# A nanobody against ribosomal protein uS8

The nanobody covers a patch of strands and loops on small ribosomal subunit protein uS8 from Mycoplasmoidaceae, where hydrophobic side chains lie beside exposed backbone. All structures and effects on binding described here are computed, and none has been measured.

Target: MYMDPISDLLLRIKTGTKTKRNSVVVKTSKLVTNILEILKNEGYIEGFKTESIGKNKNQTVVNLKYRNNVSSITGLKQISKPGLRIYSEAQKLPKVLNGLGIAIISTSMGLMTDKNAKKNNVGGEVIAYVW

Starting nanobody: QVQLQESGGGLVQPGGSLRLSCAASGSTSSIVSMGWYRQDPGKGRELVALIFSDGKIYYAGSVKGRFTISRDNAKNTVYLEMSSLKPEDTAVYYCNAAVLETGIGSRYFWGQGTQVTVSS

Backbone model:
Amino acid sequence: MYMDPISDLLLRIKTGTKTKRNSVVVKTSKLVTNILEILKNEGYIEGFKTESIGKNKNQTVVNLKYRNNVSSITGLKQISKPGLRIYSEAQKLPKVLNGLGIAIISTSMGLMTDKNAKKNNVGGEVIAYVW
Amino acid sequence: QVQLQESGGGLVQPGGSLRLSCAASGSTSSIVSMGWYRQDPGKGRELVALIFSDGKIYYAGSVKGRFTISRDNAKNTVYLEMSSLKPEDTAVYYCNAAVLETGIGSRYFWGQGTQVTVSS
Repeated sequence: MYMDPISDLLLRIKTGTKTKRNSVVVKTSKLVTNILEILKNEGYIEGFKTESIGKNKNQTVVNLKYRNNVSSITGLKQISKPGLRIYSEAQKLPKVLNGLGIAIISTSMGLMTDKNAKKNNVGGEVIAYVW
Repeated sequence: QVQLQESGGGLVQPGGSLRLSCAASGSTSSIVSMGWYRQDPGKGRELVALIFSDGKIYYAGSVKGRFTISRDNAKNTVYLEMSSLKPEDTAVYYCNAAVLETGIGSRYFWGQGTQVTVSS
């Protein structure tokens, strides 16, 4: 059964945090890597590493982040899905918990947070909320 | 939706203590955070403290160490224990609940407000 790459990524992270894992394995792709860079830079994960596991095969290991036994990620919500894409202009970009969370926006300048997209005055596809 | 009922405000001397409470009712399963804001006349509401659904807590710098937020998940009620109160803490305190909605981000629900006055 095919699962949307973003849905698969978010589900693996969500499940890992709920079961208090130190890390989760996710599928390697440029899109996944770009999302993980945002999560790392915003402090939601410790980091990630992509490693070869065979000829033409890679895996990406995501190191989950906890403070006092509480995950740095409270929640993840996929917004744009196959069959229903959600777009927003720069001036109407969603604000998650007045900036305590983020929205991940796919723009003509690349993937970025709602804050950075607004700063650059670009809109785009609303990929997910993280908080 | 979400209805919020505050209680516990009042008049107190500097250095005193108060406990605010806020009960949520209605569609409470989608709430991702609850907390407290306060407002001086003619100004916007400023964040005081938040508690997230997973128990994470945020405090504004001006109240850190003096205020404690807590939550009774079974009752959908949050509490703000305020101690070492200062005249600067005088404000109308509003309970807040947040829900995340597709496309628009956060939607906030507010209580009616409760007055806290710190004066000699």

Numbering is sequential along each chain. At the outset, CDR2 meets the target between Val70 and Thr74, CDR1 rests against target Leu97 and Trp131, and CDR3 hydrogen-bonds to target Lys77, Tyr129 and the Lys95 to Asn98 loop. Each mutant is built on the running best and compared with it.

1. Thr102Met/Gly105Ser makes predicted binding much weaker. In CDR3, Thr102 had contacted target Ile86, and the Gly105 backbone had hydrogen-bonded to target Tyr129. The mutant cannot be placed reliably, so neither change can be singled out.

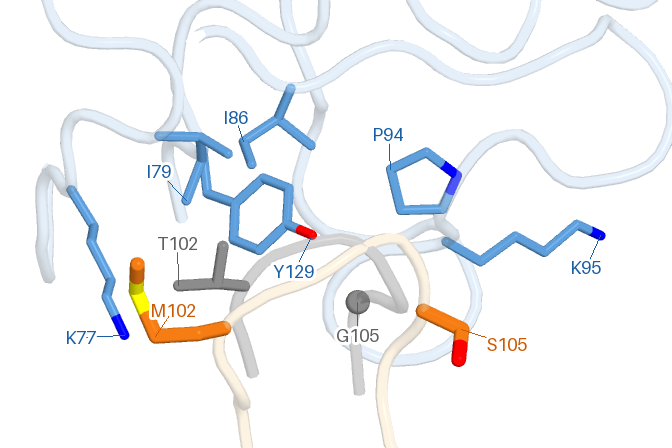
Thr102Met/Gly105Ser near target Ile86 and Tyr129, with old side chains gray, new ones orange and target residues blue. Each close-up shows one of several predicted models, with close polar atoms joined by dashes; only those that persist from model to model count as bonds in the text.

2. With Glu101Ile/Ile104Phe, predicted binding is weaker. Both new CDR3 residues make backbone hydrogen bonds to target Tyr129, but binder Leu100 loses its bond to target Lys77, and binder Lys56 lets go of target Val70 and Ser71. The changes may disturb how the loops sit.

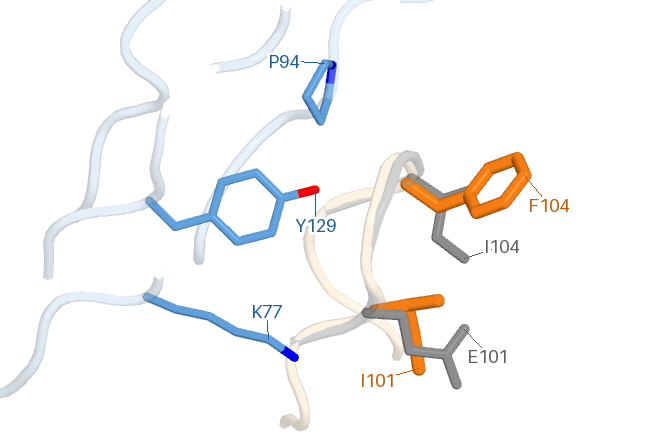
Glu101Ile/Ile104Phe beside target Lys77, Pro94 and Tyr129.

3. Val32Asn/Asp54Glu/Gly103Trp/Tyr108Ile gives much weaker predicted binding and no dependable model of the complex. All four original residues had made contacts, including Val32 in CDR1 with target Leu97 and Trp131. Polar asparagine might suit that greasy spot poorly, but its effect is not isolated.

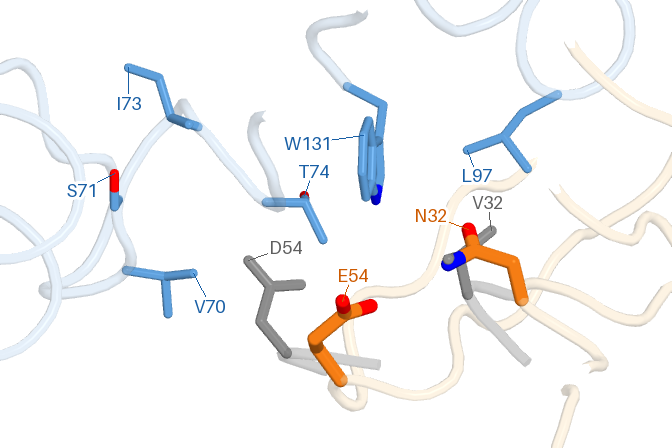
Val32Asn and Asp54Glu with target Thr74, Leu97 and Trp131.

4. Ser33Thr/Leu100Ile makes predicted binding stronger. In CDR1, Thr33 presses against target Leu97, which serine only grazed. In CDR3, Ile100 keeps target Leu97, Tyr129 and Trp131 while giving up Val96 and Lys77. Binder Ile104 gains a backbone bond to target Lys95, and binder Ser106 now leans on Leu97, suggesting a closer fit along that loop. This becomes the running best.

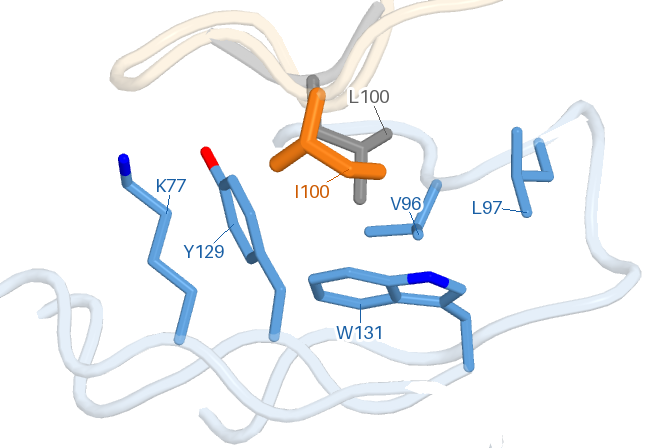
Leu100Ile among target Val96, Leu97, Tyr129 and Trp131.

5. For Ser53Arg/Tyr58Phe/Ile100Thr/Ser106Glu, predicted binding is much weaker, and the binder's position is uncertain. Threonine puts a hydroxyl where Ile100 met a hydrophobic cluster, and glutamate replaces the small Ser106 that bonded to the backbone of target Lys95 and Leu97. Either could be costly, as could the CDR2 changes.

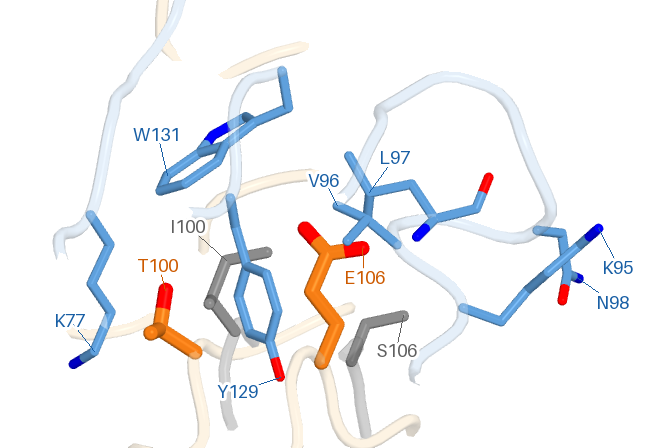
Ile100Thr and Ser106Glu, laid onto the earlier design's pose, near target Lys95, Leu97 and Trp131.

6. Ser106Val/Tyr108Thr leaves predicted binding much weaker. Val106 has no hydroxyl and contacts target Tyr129 instead of bonding to Lys95 and Leu97, while Thr108 loses target Asn98. Binder Ile104 and Gly105 also lose backbone bonds, so this stretch of CDR3 seems to come unfastened.

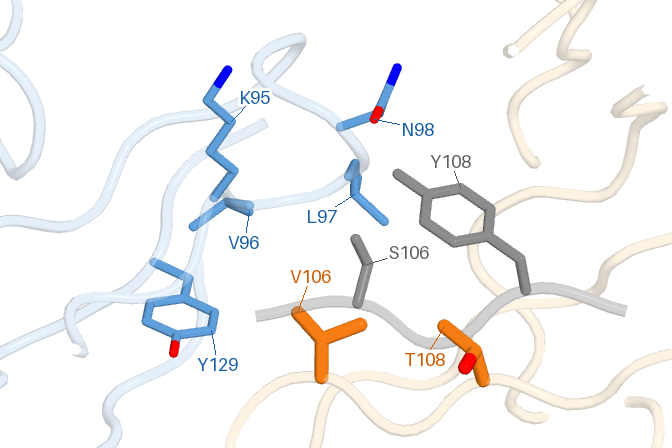
Ser106Val/Tyr108Thr with target Lys95, Leu97, Asn98 and Tyr129.

7. Predicted binding for Lys56Ser/Ile104Leu is much weaker. In CDR2, the long lysine had lain against target Val70 and bonded to Ser72 and Thr74, which serine is probably too short to do. Leu104 trades target Lys95 for Tyr129. The whole binder shifts, and its Val32 leaves target Leu97 and Trp131.

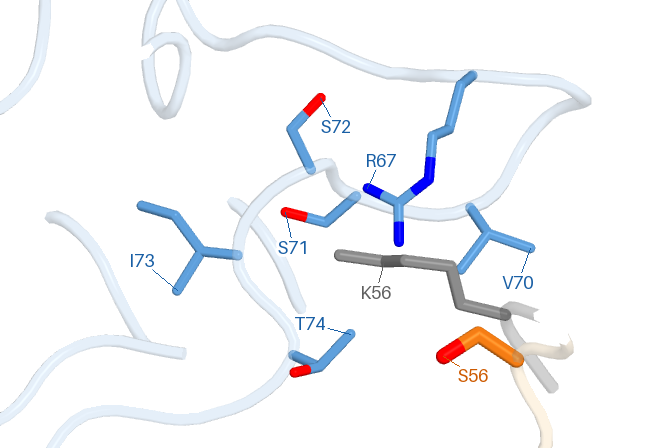
Lys56Ser facing target Val70, Ser72 and Thr74.

8. Thr102Ala/Ile104Val leaves predicted binding about the same. Ala102 still touches target Ile79, and Val104 keeps the backbone bond to target Lys95, so the trimmed atoms apparently contribute little. The running best is unchanged.

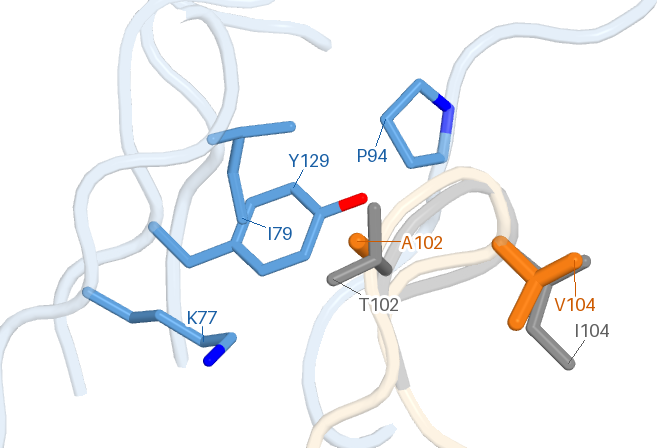
Thr102Ala/Ile104Val near target Ile79, Pro94 and Tyr129.

9. With Phe52Leu/Tyr108Asp, predicted binding is stronger. Leu52 in CDR2 keeps target Thr74 but loses target Leu100, and Asp108 only brushes target Asn98, where tyrosine had made a hydrogen bond. Binder Lys56 switches from target Ser72 to Ser71. These contacts do not explain the gain. Both changes enter the running best.

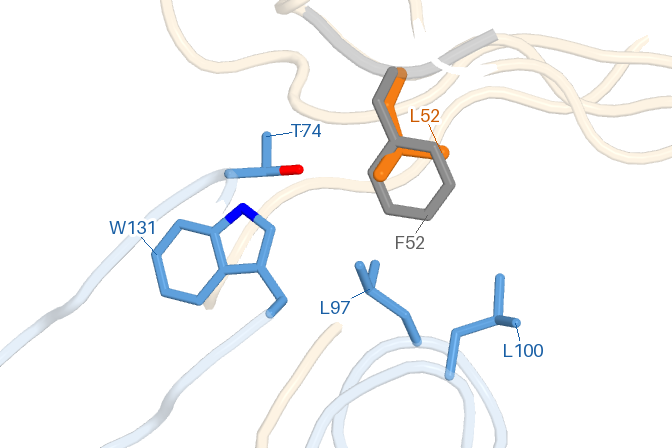
Phe52Leu with target Thr74, Leu97, Leu100 and Trp131.

10. Asp54Asn/Thr102Asp/Ile104Pro/Ser106Thr makes predicted binding much weaker. Asn54 adds a bond to target Ser71, and Asp102 exchanges contact with target Ile79 for a salt bridge to Lys77. Pro104 keeps its backbone bond, but Thr106 lacks serine's side-chain bonds to target Lys95 and Leu97. The new polar contacts evidently do not make up for what is disturbed.

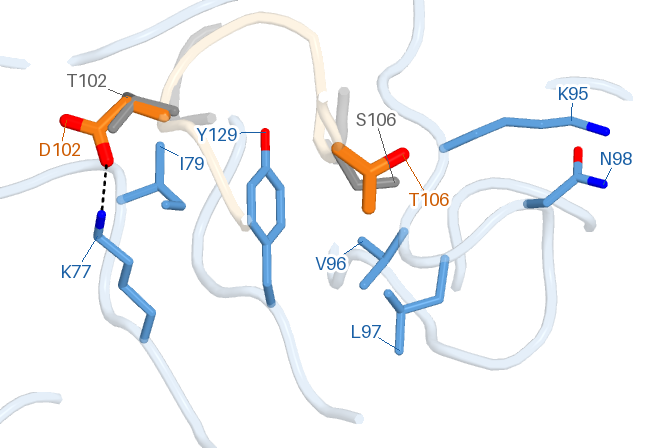
Thr102Asp and Ser106Thr with target Lys77, Ile79, Lys95 and Leu97.

11. Leu52Tyr/Lys56His gives weaker predicted binding. Tyr52 contacts target Thr74 as leucine did, but His56 loses the bonds to target Ser71 and Thr74 and scarcely reaches Val70. Losing lysine's flexible, charged tip is the likelier cause.

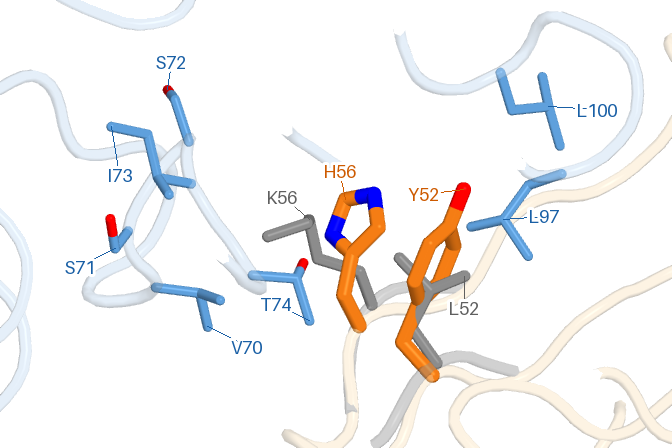
Leu52Tyr/Lys56His beside target Val70, Ser71 and Thr74.

12. For Asp54Asn/Ser106Thr, predicted binding is weaker. Asn54 again bonds to target Ser71, while Thr106 keeps serine's bonds and adds contact with target Val96. Binder Val32 loses target Leu97, and binder Lys56 loses target Val70 and Ser71. The drop is smaller than in mutant 10, implicating Thr102Asp, Ile104Pro or both in the extra loss there.

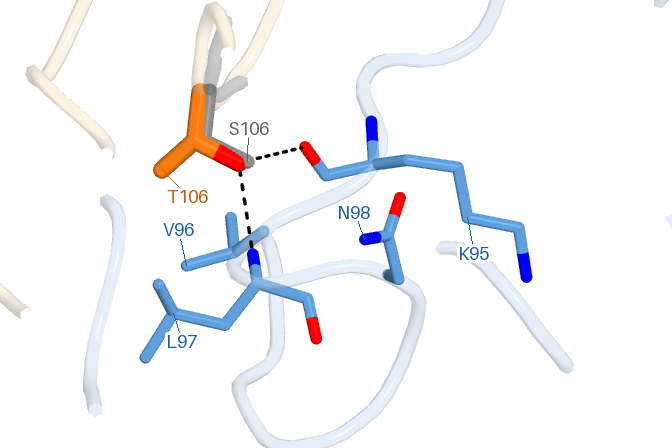
Ser106Thr against target Lys95, Val96, Leu97 and Asn98.

13. Leu52Ile/Asp54Tyr/Lys56Tyr/Thr102Ile leaves predicted binding much weaker. Ile52 keeps target Thr74, but Tyr54 finds no lasting partner, and Tyr56 lies against target Val70 and Thr74 without hydrogen-bonding. Ile102 gains contact with target Lys77 and loses the bond to Tyr129. Bulk seems a poor substitute for CDR2's polar contacts.

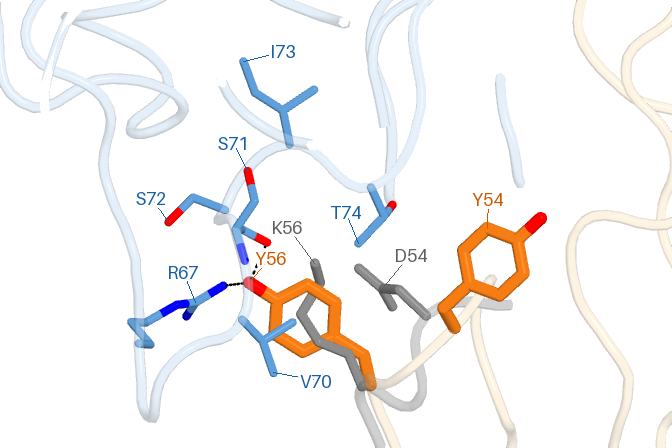
Asp54Tyr and Lys56Tyr near target Val70, Ser71 and Thr74.

14. With Ser53Thr/Ser106Thr, predicted binding is weaker. Residue 53 remains at the fringe of target Thr74, while Thr106 again adds target Val96 and binder Val32 loses target Leu97. Ser106Thr is shared with mutants 10 and 12, which suggests that its extra methyl fits poorly, although it is never tested alone.

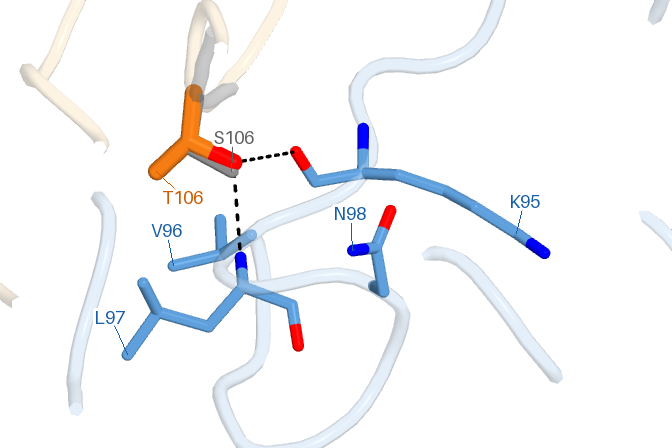
Ser106Thr beside the target loop from Lys95 to Asn98.

15. Predicted binding for Asp54Phe/Ser106Gly is much weaker. Phe54 gives up the hydrogen bond to target Thr74 and only skims Val70, while Gly106 loses every bond to target Lys95 and Leu97. Two polar anchors go at once, and binder Val32 also leaves target Trp131.

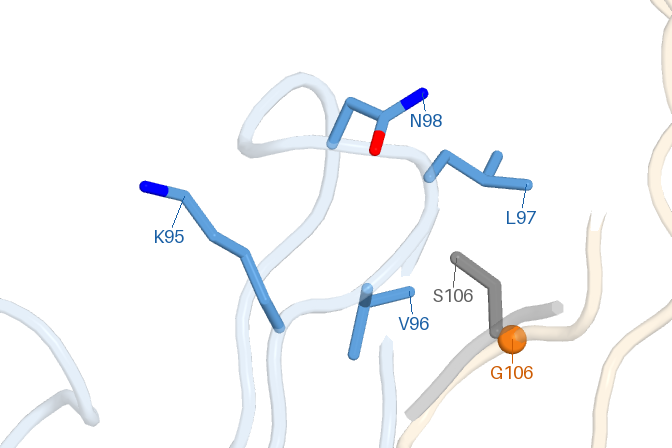
Ser106Gly with target Lys95, Val96 and Leu97.

16. Thr33Ala/Asp54Asn/Tyr58His/Gly103Tyr makes predicted binding stronger. Ala33 still contacts target Leu97. Asn54 keeps target Thr74 and adds bonds to the backbone of Ser71 and Ile73, plausibly because an amide can donate hydrogen bonds where aspartate cannot. His58 gains target Leu100, Tyr103 gains target Ile86, and binder Leu52 now reaches target Leu97 and Trp131. Credit cannot be divided, and all four changes join the running best.

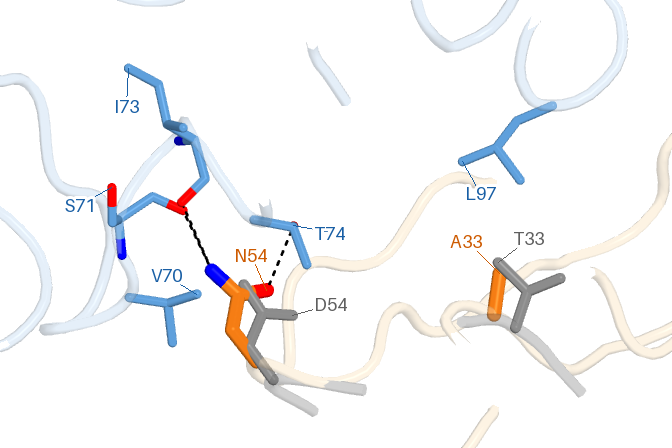
Thr33Ala and Asp54Asn with target Ser71, Ile73, Thr74 and Leu97.

17. Lys56Arg/Gly105His gives much weaker predicted binding. Arg56 preserves lysine's contacts with target Ser72 and adds Val70. His105, however, loses the backbone bond to target Tyr129, as does binder Thr102, and binder Ile104 releases target Lys95. Together with mutant 1, this suggests that position 105 has little room for a side chain.

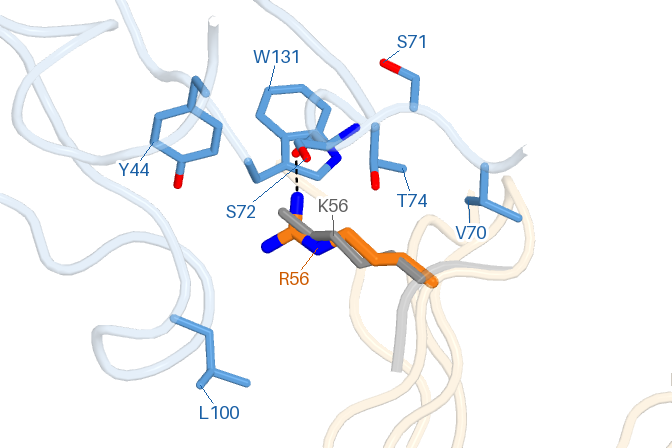
Lys56Arg near target Val70, Ser72 and Thr74.

18. For Ala33Ser/Glu101Trp/Ile104Val/Asp108Gln, predicted binding is weaker. Trp101 makes as little contact with target Tyr129 as glutamate did, and Val104 keeps its backbone bond. Ser33 loosens from target Leu97, and Gln108 loses the bond that Asp108 had by now formed with target Asn98. Those two losses may account for the decline.

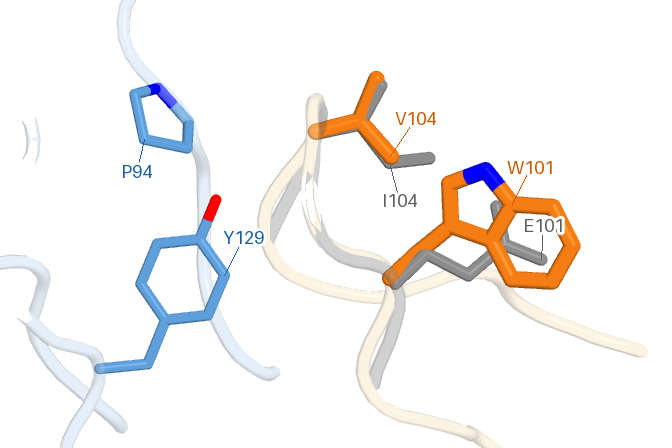
Glu101Trp and Ile104Val beside target Pro94 and Tyr129.

The best design overall is mutant 16, with much stronger predicted binding than the start and a confidently modelled interface. Relative to the start, it carries Ser33Ala/Phe52Leu/Asp54Asn/Tyr58His/Leu100Ile/Gly103Tyr/Tyr108Asp.

Final nanobody: QVQLQESGGGLVQPGGSLRLSCAASGSTSSIVAMGWYRQDPGKGRELVALILSNGKIHYAGSVKGRFTISRDNAKNTVYLEMSSLKPEDTAVYYCNAAVIETYIGSRDFWGQGTQVTVSS

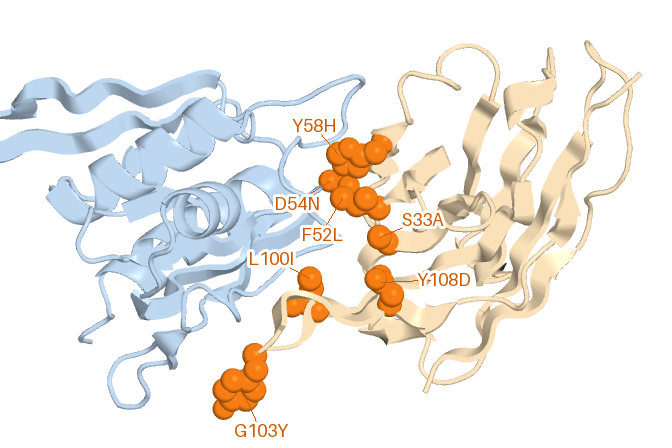
The final complex, with the target pale blue, the binder pale orange and side chains that differ from the start as orange spheres.

The predictions favor a binder that covers target Leu97, Tyr129 and Trp131 with compact hydrophobic side chains, here Val32, Ala33, Leu52 and Ile100. Around that center, binder Tyr103 meets target Ile86, binder His58 and framework Leu47 meet target Leu100, and binder Asp108 and framework Tyr37 hydrogen-bond to target Asn98.

Two polar anchors appear to secure the loops. In CDR2, the predictions favor a short hydrogen-bonding side chain at 54 and lysine at 56, facing target Ser71 to Thr74. In CDR3, they favor Gly105 and Ser106, with the neighboring backbone bonded to target Lys95 and Tyr129 and the serine hydroxyl held against the Lys95 to Leu97 backbone.

The changes to avoid, on these predictions, are aromatic residues at binder positions 54 and 56, a short side chain at 56, any side chain at 105, and replacements for Ser106, even threonine. Because every mutant combines changes, these preferences for single positions remain inferences.